How do you grip a surface where greasy side chains and backbone groups sit among charged residues? That was the problem posed by this site on a GIY-YIG domain-containing protein from a Gammaproteobacteria bacterium, where the C-terminal tail and neighbouring helices faced a 94-residue minibinder.

Target sequence: MSQQRWFVYIIRAADHSLYTGISTDVDRRFEQHGAGKGAKYLKGRSPIKLVFEQEIGEHGDALRLEHWVKQQPKHIKEEIVSRQVVLAY

Starting binder: MKLLHKIKDKDLIIEFYENDDGSYAGYIKGEGDDVEFPVLMPPDVVEIEDGDVKKLIKAQLKTVKKEIKKTKNDKKKLKLLKKFKKLAKKIIKQ

Computed backbone of the complex, before any changes:
């Protein structure tokens, strides 16, 4: 009875933009993005850097949190990253 | 961002702010250790009217309990979070 733990993460692209995602294995997903096998948004925006990561647990909570973070203005996303804010769920 | 509440107990400071989208930010600070634990609470995590401090404390405490379980090697963070937990439980019971 394996429980997969979902994470929310944020990536800084070369153009200074922020990309939000979720994964059960952030390191593997980050490698996929860096190899051009991940999100289309990140293609051509190398180098990329992982700048935020938080373990959430349940997939539904991670999805809900991902959606909310994506809706935030850039300055809020920057604050999450710069202060390493913990997201309540 | 609007300050709603500030609580100080010795070297422990707790601040709550309200954001324009109905989310809340809670900051747990230790003056002596220069340590901070910021929590952002999306709108669906806490539903309150009039900035009810007990409900904010309850929501923040839920996150703090999870962080205590995850935190192994950061004594300053653990000390801060455990101090908050004790104070929060007292405030909730009032």
């Amino acid at each position: 009875m394996s429980q997969q733990r979902w994470f929310v993460y944020i990536i800084r692209a070369a153009d200074h933009s922020l990309y939000t995602g979720i994964s059960t294995d952030v390191d593997r997903r980050f490698e996929q993005h860096g190899a051009g096998k991940g999100a289309k948004y990140l293609k051509g925006r190398s180098p990329i850097k992982l700048v935020f990561e938080q373990e959430i647990g349940e997939h539904g909570d991670a999805l809900r949190l991902e959606h909310w973070v994506k809706q935030q203005p850039k300055h809020i996303k920057e604050e999450i990253v710069s202060r390493q804010v913990v997201l309540a769920y | 961002m609007k300050l709603l509440h500030k609580i100080k107990d010795k070297d422990l400071i707790i601040e709550f702010y309200e954001n324009d989208d109905g989310s809340y930010a809670g900051y747990i600070k230790g003056e002596g250790d220069d340590v901070e634990f910021p929590v952002l609470m999306p709108p669906d995590v806490v539903e309150i009217e009039d900035g009810d401090v007990k409900k904010l404390i309850k929501a923040q405490l839920k996150t703090v309990k999870k962080e205590i379980k995850k935190t192994k090697n950061d004594k300053k963070k653990l000390k801060l979070l455990k101090k908050f937990k004790k104070l929060a439980k007292k405030i909730i019971k009032q």

All structures and binding outcomes here were computed, and none was measured. A script chose the mutations, and each trial was built on and compared with the baseline, the best design up to that point. Mutations always refer to the binder.

Trial 1 was T63G+K66D, both in the binder's first helix. T63 only grazed target V86 and A88, while K66 lay against target Y89 and hydrogen-bonded to it. Predicted binding was much weaker, and no reliable bound structure emerged. Aspartate probably lacked the reach of lysine, and glycine may have loosened the helix.

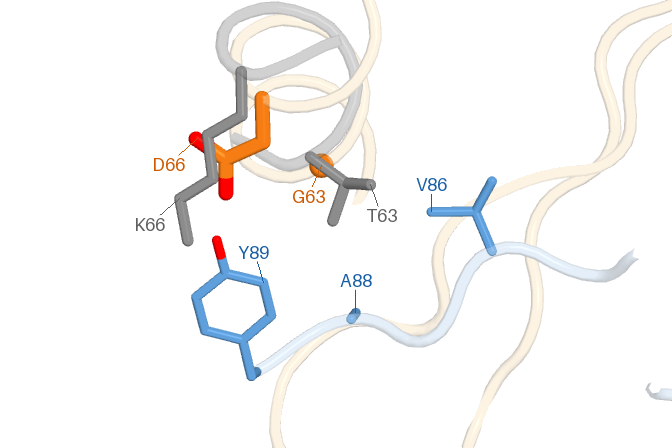
T63G+K66D laid onto the baseline pose near target V86, A88 and Y89, with old side chains gray, new ones orange and target residues blue. Dashes in these pictures mark polar contacts in a single prediction; the description keeps to bonds found in a majority of the models.

In trial 2, D21A+E36P changed a loop aspartate that hydrogen-bonded to target W68 and a strand 4 glutamate that formed a salt bridge with target R83. This variant was expected to be a far weaker binder, and its placement was uncertain. Neither new side chain could make those polar contacts, and proline may also have distorted the strand.

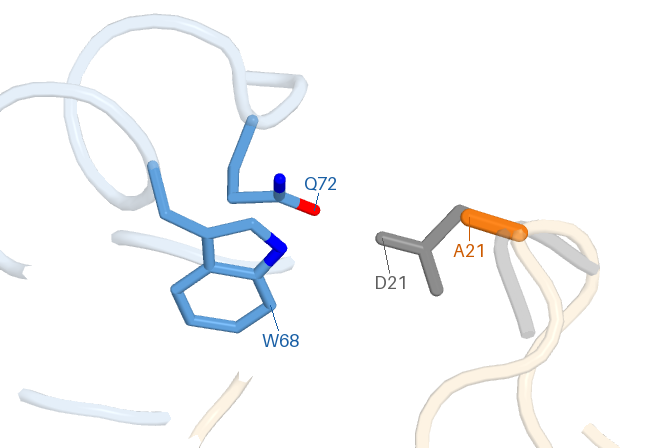
D21A overlaid on the baseline pose beside target W68 and Q72.

Trial 3 combined S23N+L40I. S23, in strand 3, brushed target W68. L40, in strand 4, nestled among target W68, I80, V85 and L87, and its backbone hydrogen-bonded to that of V86 and A88. Predicted binding fell sharply, leaving no dependable pose. Isoleucine is as greasy as leucine but branches nearer the backbone, so shape may have mattered, although S23N could have contributed.

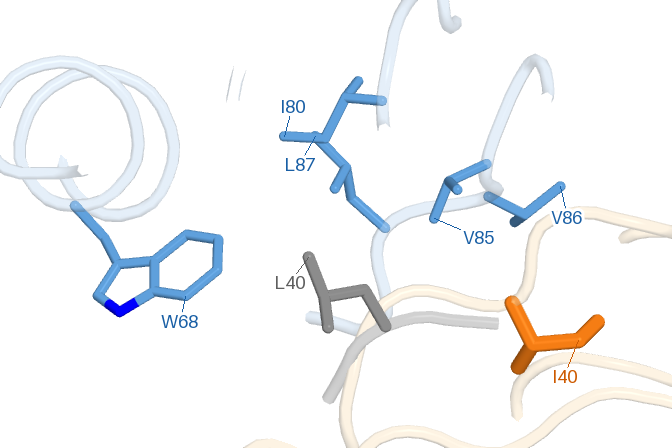
L40I laid onto the baseline pose among target W68, I80, V85, V86 and L87.

Trial 4, P38D+M41V, stayed within strand 4. P38 rested on target V85 and made a backbone hydrogen bond with V86, and M41 covered target A88. The result was much weaker predicted binding, with no trustworthy complex. A charge beside V85 could be costly to bury, and valine might have been too short to replace methionine.

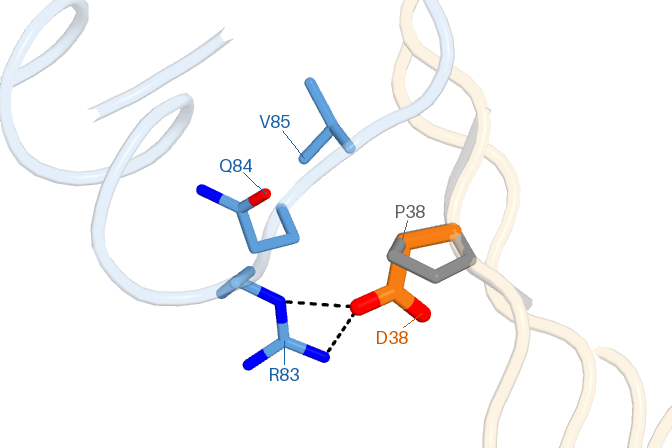
P38D with target R83, Q84 and V85.

Y27R+K66W came in trial 5. Y27, in strand 3, hydrogen-bonded to target E79 and leaned on R83, while K66 was the partner of target Y89. The variant was expected to bind far more weakly and could not be placed with confidence. Arginine may have been repelled by R83, or a rigid tryptophan may have fitted poorly where lysine had been.

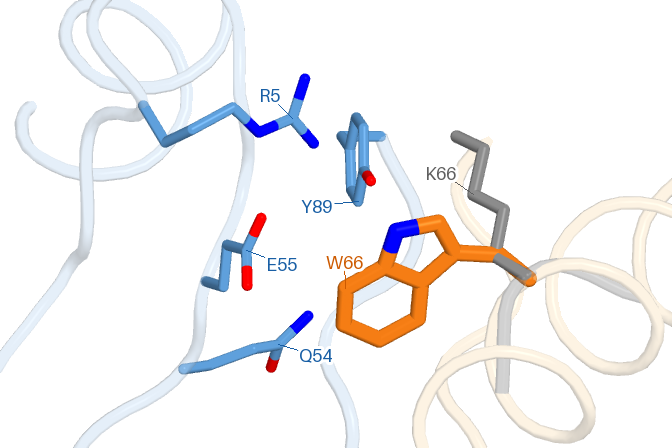
K66W overlaid on the baseline pose with target R5, Q54, E55 and Y89.

Trial 6 tested E36K+K70P, replacing the salt-bridge partner of target R83 and a helix 1 lysine that hydrogen-bonded to the backbone of target E55. Predicted binding was again much weaker, and the binding mode was unresolved. Both mutations offered a plausible cause, since one would put like charges together and the other introduced a helix breaker.

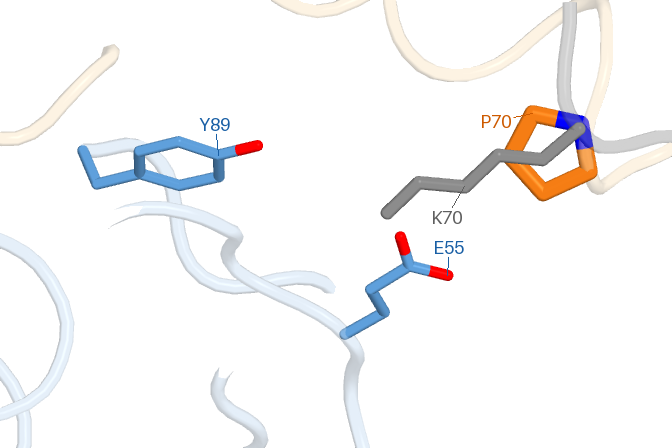
K70P laid onto the baseline pose near target E55 and Y89.

Trial 7 made F37I+V39A in strand 4, where F37 packed against target V86 and V39 lightly touched V85, V86 and A88. A far weaker binder was expected, with no convincing pose. Both side chains shrank, which may have reduced the cover over the target's tail or the support for the binder's own strand.

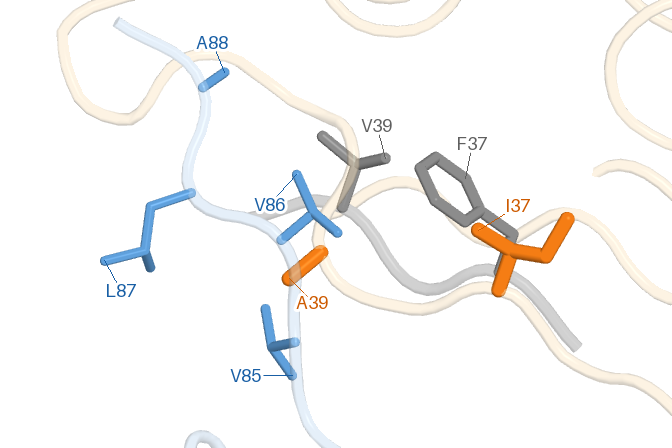
F37I+V39A overlaid on the baseline pose alongside target V85, V86, L87 and A88.

In trial 8, M1V+K66G altered the N-terminal residue, which only skimmed target E79, and the lysine against target Y89. Predicted binding was weaker, though the drop was smaller than in the earlier trials. The pose was again unreliable. Losing the lysine side chain seemed the likelier cause, consistent with K66D and K66W, but none of these was tested alone.

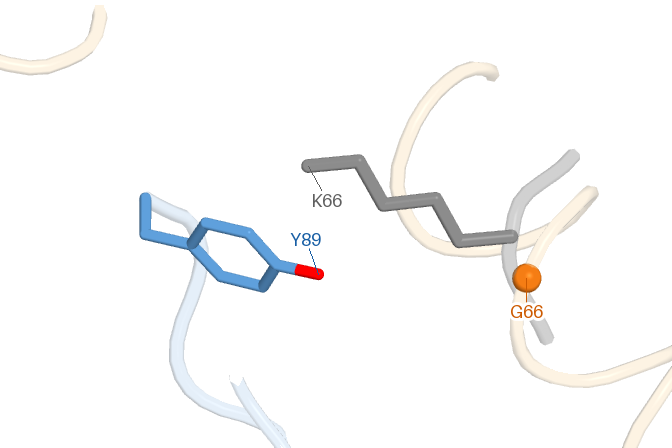
K66G beside target Y89.

Trial 9 paired L40Y+M41V, changing the leucine in the target's W68, I80, V85 and L87 cluster and the methionine over A88. This design was expected to be a much weaker binder, and no credible complex was obtained. Tyrosine may have been too large for the space. However, M41V had also been present in trial 4, so it remained a suspect.

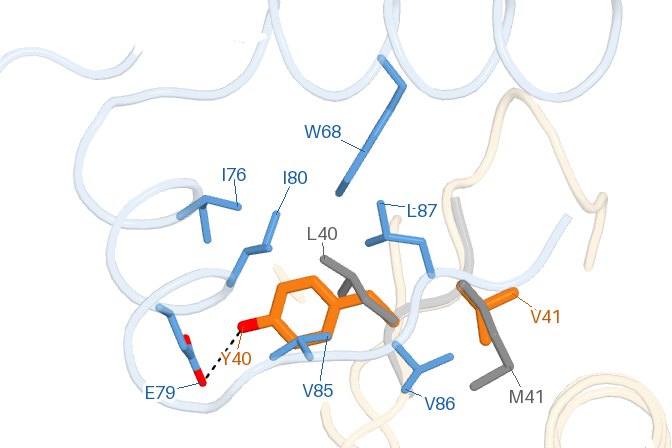
L40Y+M41V with target W68, I76, E79, I80, V85, V86 and L87.

Trial 10, L40Q+T63E, replaced that same leucine and the threonine at the edge of target V86 and A88. Predicted binding dropped steeply, without a well-defined pose. Both mutations brought more polar groups toward nonpolar surface, which probably made burial costly. Together with L40I and L40Y, this suggested that position 40 was sensitive to both shape and polarity.

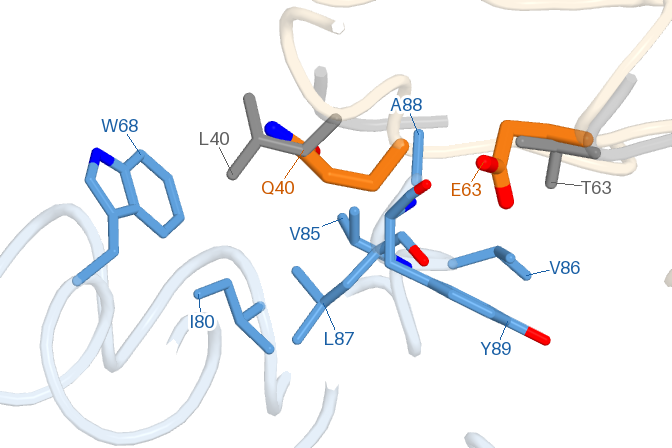
L40Q+T63E laid onto the baseline pose with target W68, I80, V85, V86, L87, A88 and Y89.

With S23T+E36M, trial 11 changed the serine brushing target W68 and the glutamate paired with target R83. Predicted binding was far weaker, and the complex could not be modelled reliably. Methionine suits a strand and carries no repelling charge, so simply losing the salt bridge may have been costly, though S23T could not be excluded. The starting design remained the baseline.

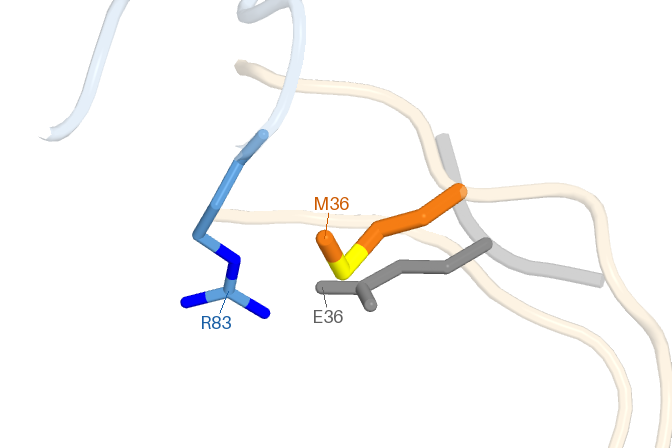
E36M overlaid on the baseline pose next to target R83.

Trial 12 was D21S+Q60M. D21 hydrogen-bonded to target W68 from its loop, and Q60, in helix 1, had no persistent contact with the target. The variant was expected to be a much stronger binder and became the baseline.

S21 now hydrogen-bonded to target Q72, and its neighbours engaged too: binder N19 packed against target I76, D20 hydrogen-bonded to H75, and S23 settled onto W68. M60 made no lasting target contact. A small, neutral hydroxyl may have let the loop seat better, but an indirect effect of Q60M was also possible. Evidently the D21 bond to W68 was dispensable here, which pointed suspicion in trial 2 toward E36P, although alanine also lacks serine's hydroxyl.

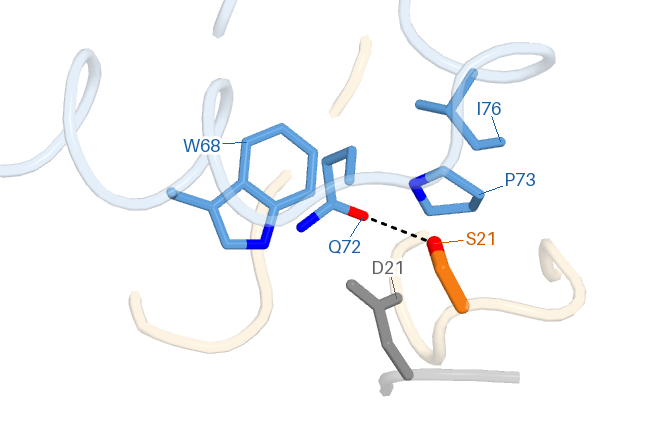
D21S with target W68, Q72, P73 and I76.

Trial 13 added V39I+E47K. V39 made only glancing contact with target V86 and A88, and E47, in strand 5, had no steady target partner. Predicted binding was stronger, and both mutations joined the baseline. I39 still only grazed the same residues and K47 found no partner, so the contacts did not explain the gain. Extra bulk supporting strand 4 would fit the V39A result, but the change in charge could equally have helped.

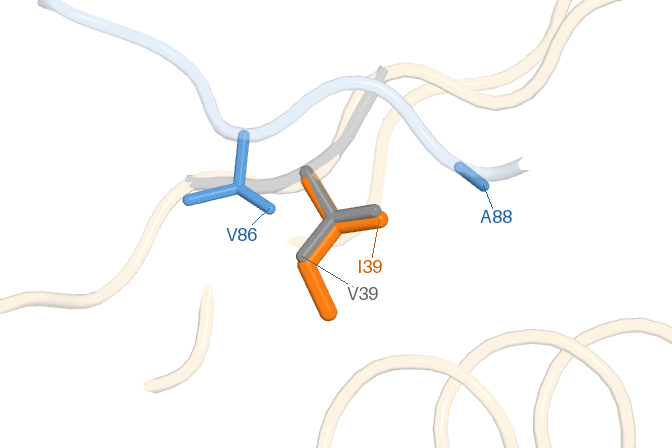
V39I beside target V86 and A88.

Trial 14 tried V45L+K62R. V45 sat in a loop against target A88 and Y89, and K62, in helix 1, just reached Y89. The design was expected to be a weaker binder, so neither mutation was kept.

L45 touched target R64, L65 and Y89 but no longer A88, while R62 stayed marginal. Binder V46 picked up A88 and Y89, and S21 met target P73, yet binder P42 lost A88 and P43 lost W68. The longer leucine may have shifted the loop, trading well-placed proline packing for less useful contacts.

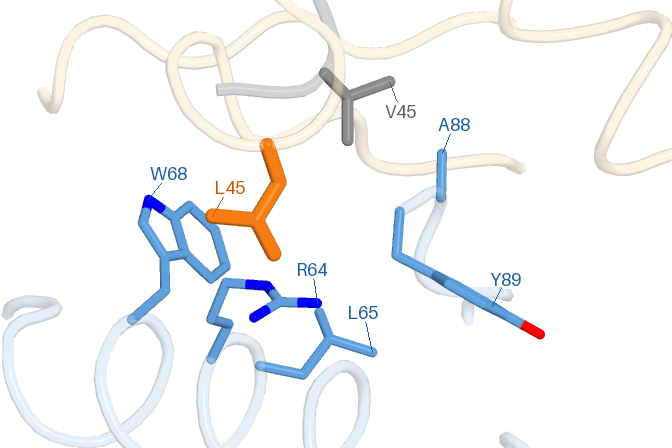
V45L with target R64, L65, W68, A88 and Y89.

In trial 15, E36H+T63I replaced the glutamate bridging to target R83 and the threonine skirting target V86 and A88. Predicted binding was much weaker, and the baseline stood.

H36 had no stable target contact. I63 packed against V86, A88 and Y89, and binder K66 gained a hydrogen bond to Y89, but binder E67 lost its contact with V86 and K70 its bond to the target's E55 backbone. The missing salt bridge was a likely cause, matching the other replacements of E36, though isoleucine may also have nudged the helix aside.

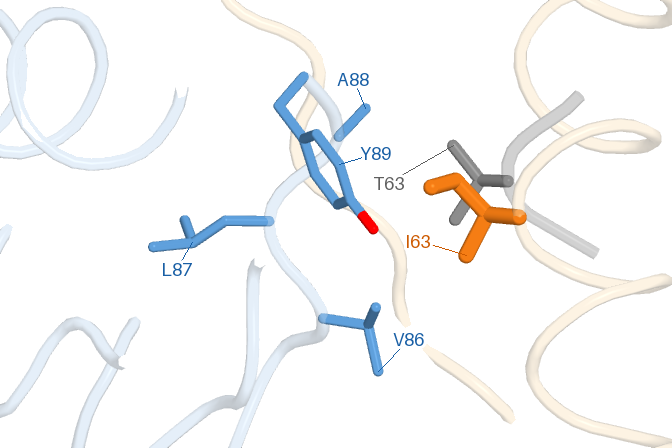
T63I with target V86, L87, A88 and Y89.

Trial 16 made G51N+K89E, in a binder loop and helix 2 respectively, where neither residue had a regular target contact. Predicted binding was essentially unchanged, and the mutations were not carried forward. The new side chains also stayed out of the interface, which probably explained why even a charge reversal mattered so little.

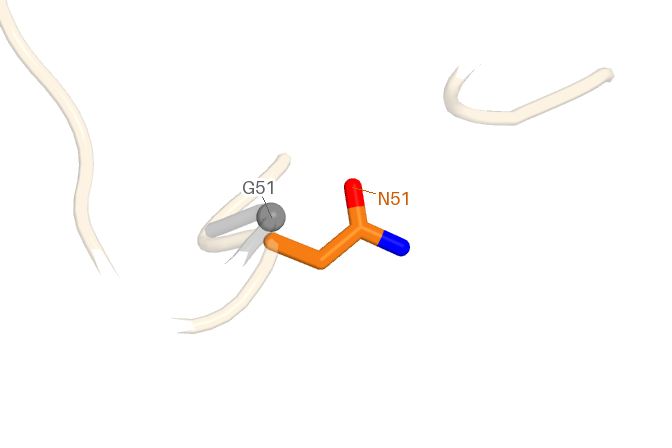
G51N, with no target residue close enough to be drawn.

The best design overall was that of trial 13, carrying D21S+V39I+E47K+Q60M. It was expected to be a much stronger binder than the start, and its interface was modelled with confidence.

Final binder: MKLLHKIKDKDLIIEFYENDSGSYAGYIKGEGDDVEFPILMPPDVVKIEDGDVKKLIKAMLKTVKKEIKKTKNDKKKLKLLKKFKKLAKKIIKQ

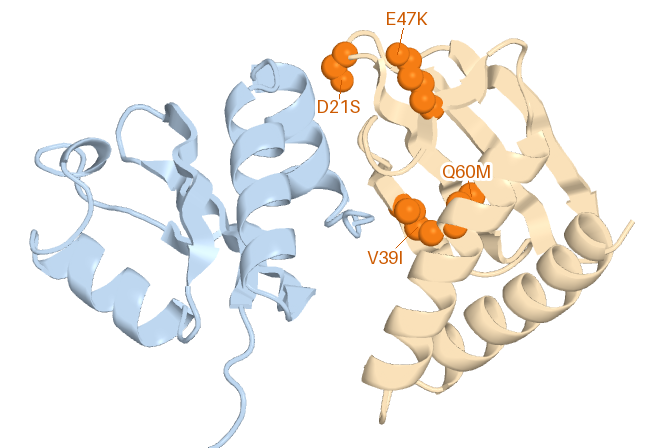
The whole final complex, with the target pale blue, the binder pale orange and side chains that differ from the start shown as orange spheres.

For this target, the predictions favored a binder strand paired with the backbone of V86 and A88, with binder L40 filling the space among target W68, I80, V85 and L87. Nonpolar F37, P38 and M41 covered the tail, isoleucine was accommodated at 39, and P42, P43 and a compact V45 continued the packing over target W68, A88 and Y89.

Around that core, they favored glutamate at binder position 36 and tyrosine at 27 facing target R83, lysines at 66 and 70 reaching target Y89 and the E55 backbone, and a small polar residue at 21 in a loop meeting target W68, Q72, H75 and I76. The changes to avoid were reshaping L40 or making it polar, removing the charge at 36, shrinking the strand's nonpolar side chains, putting glycine or proline in the contacting helix, and adding bulk at 45 or 63 just to gain contacts. Because every trial changed two residues, each of these preferences remained an inference.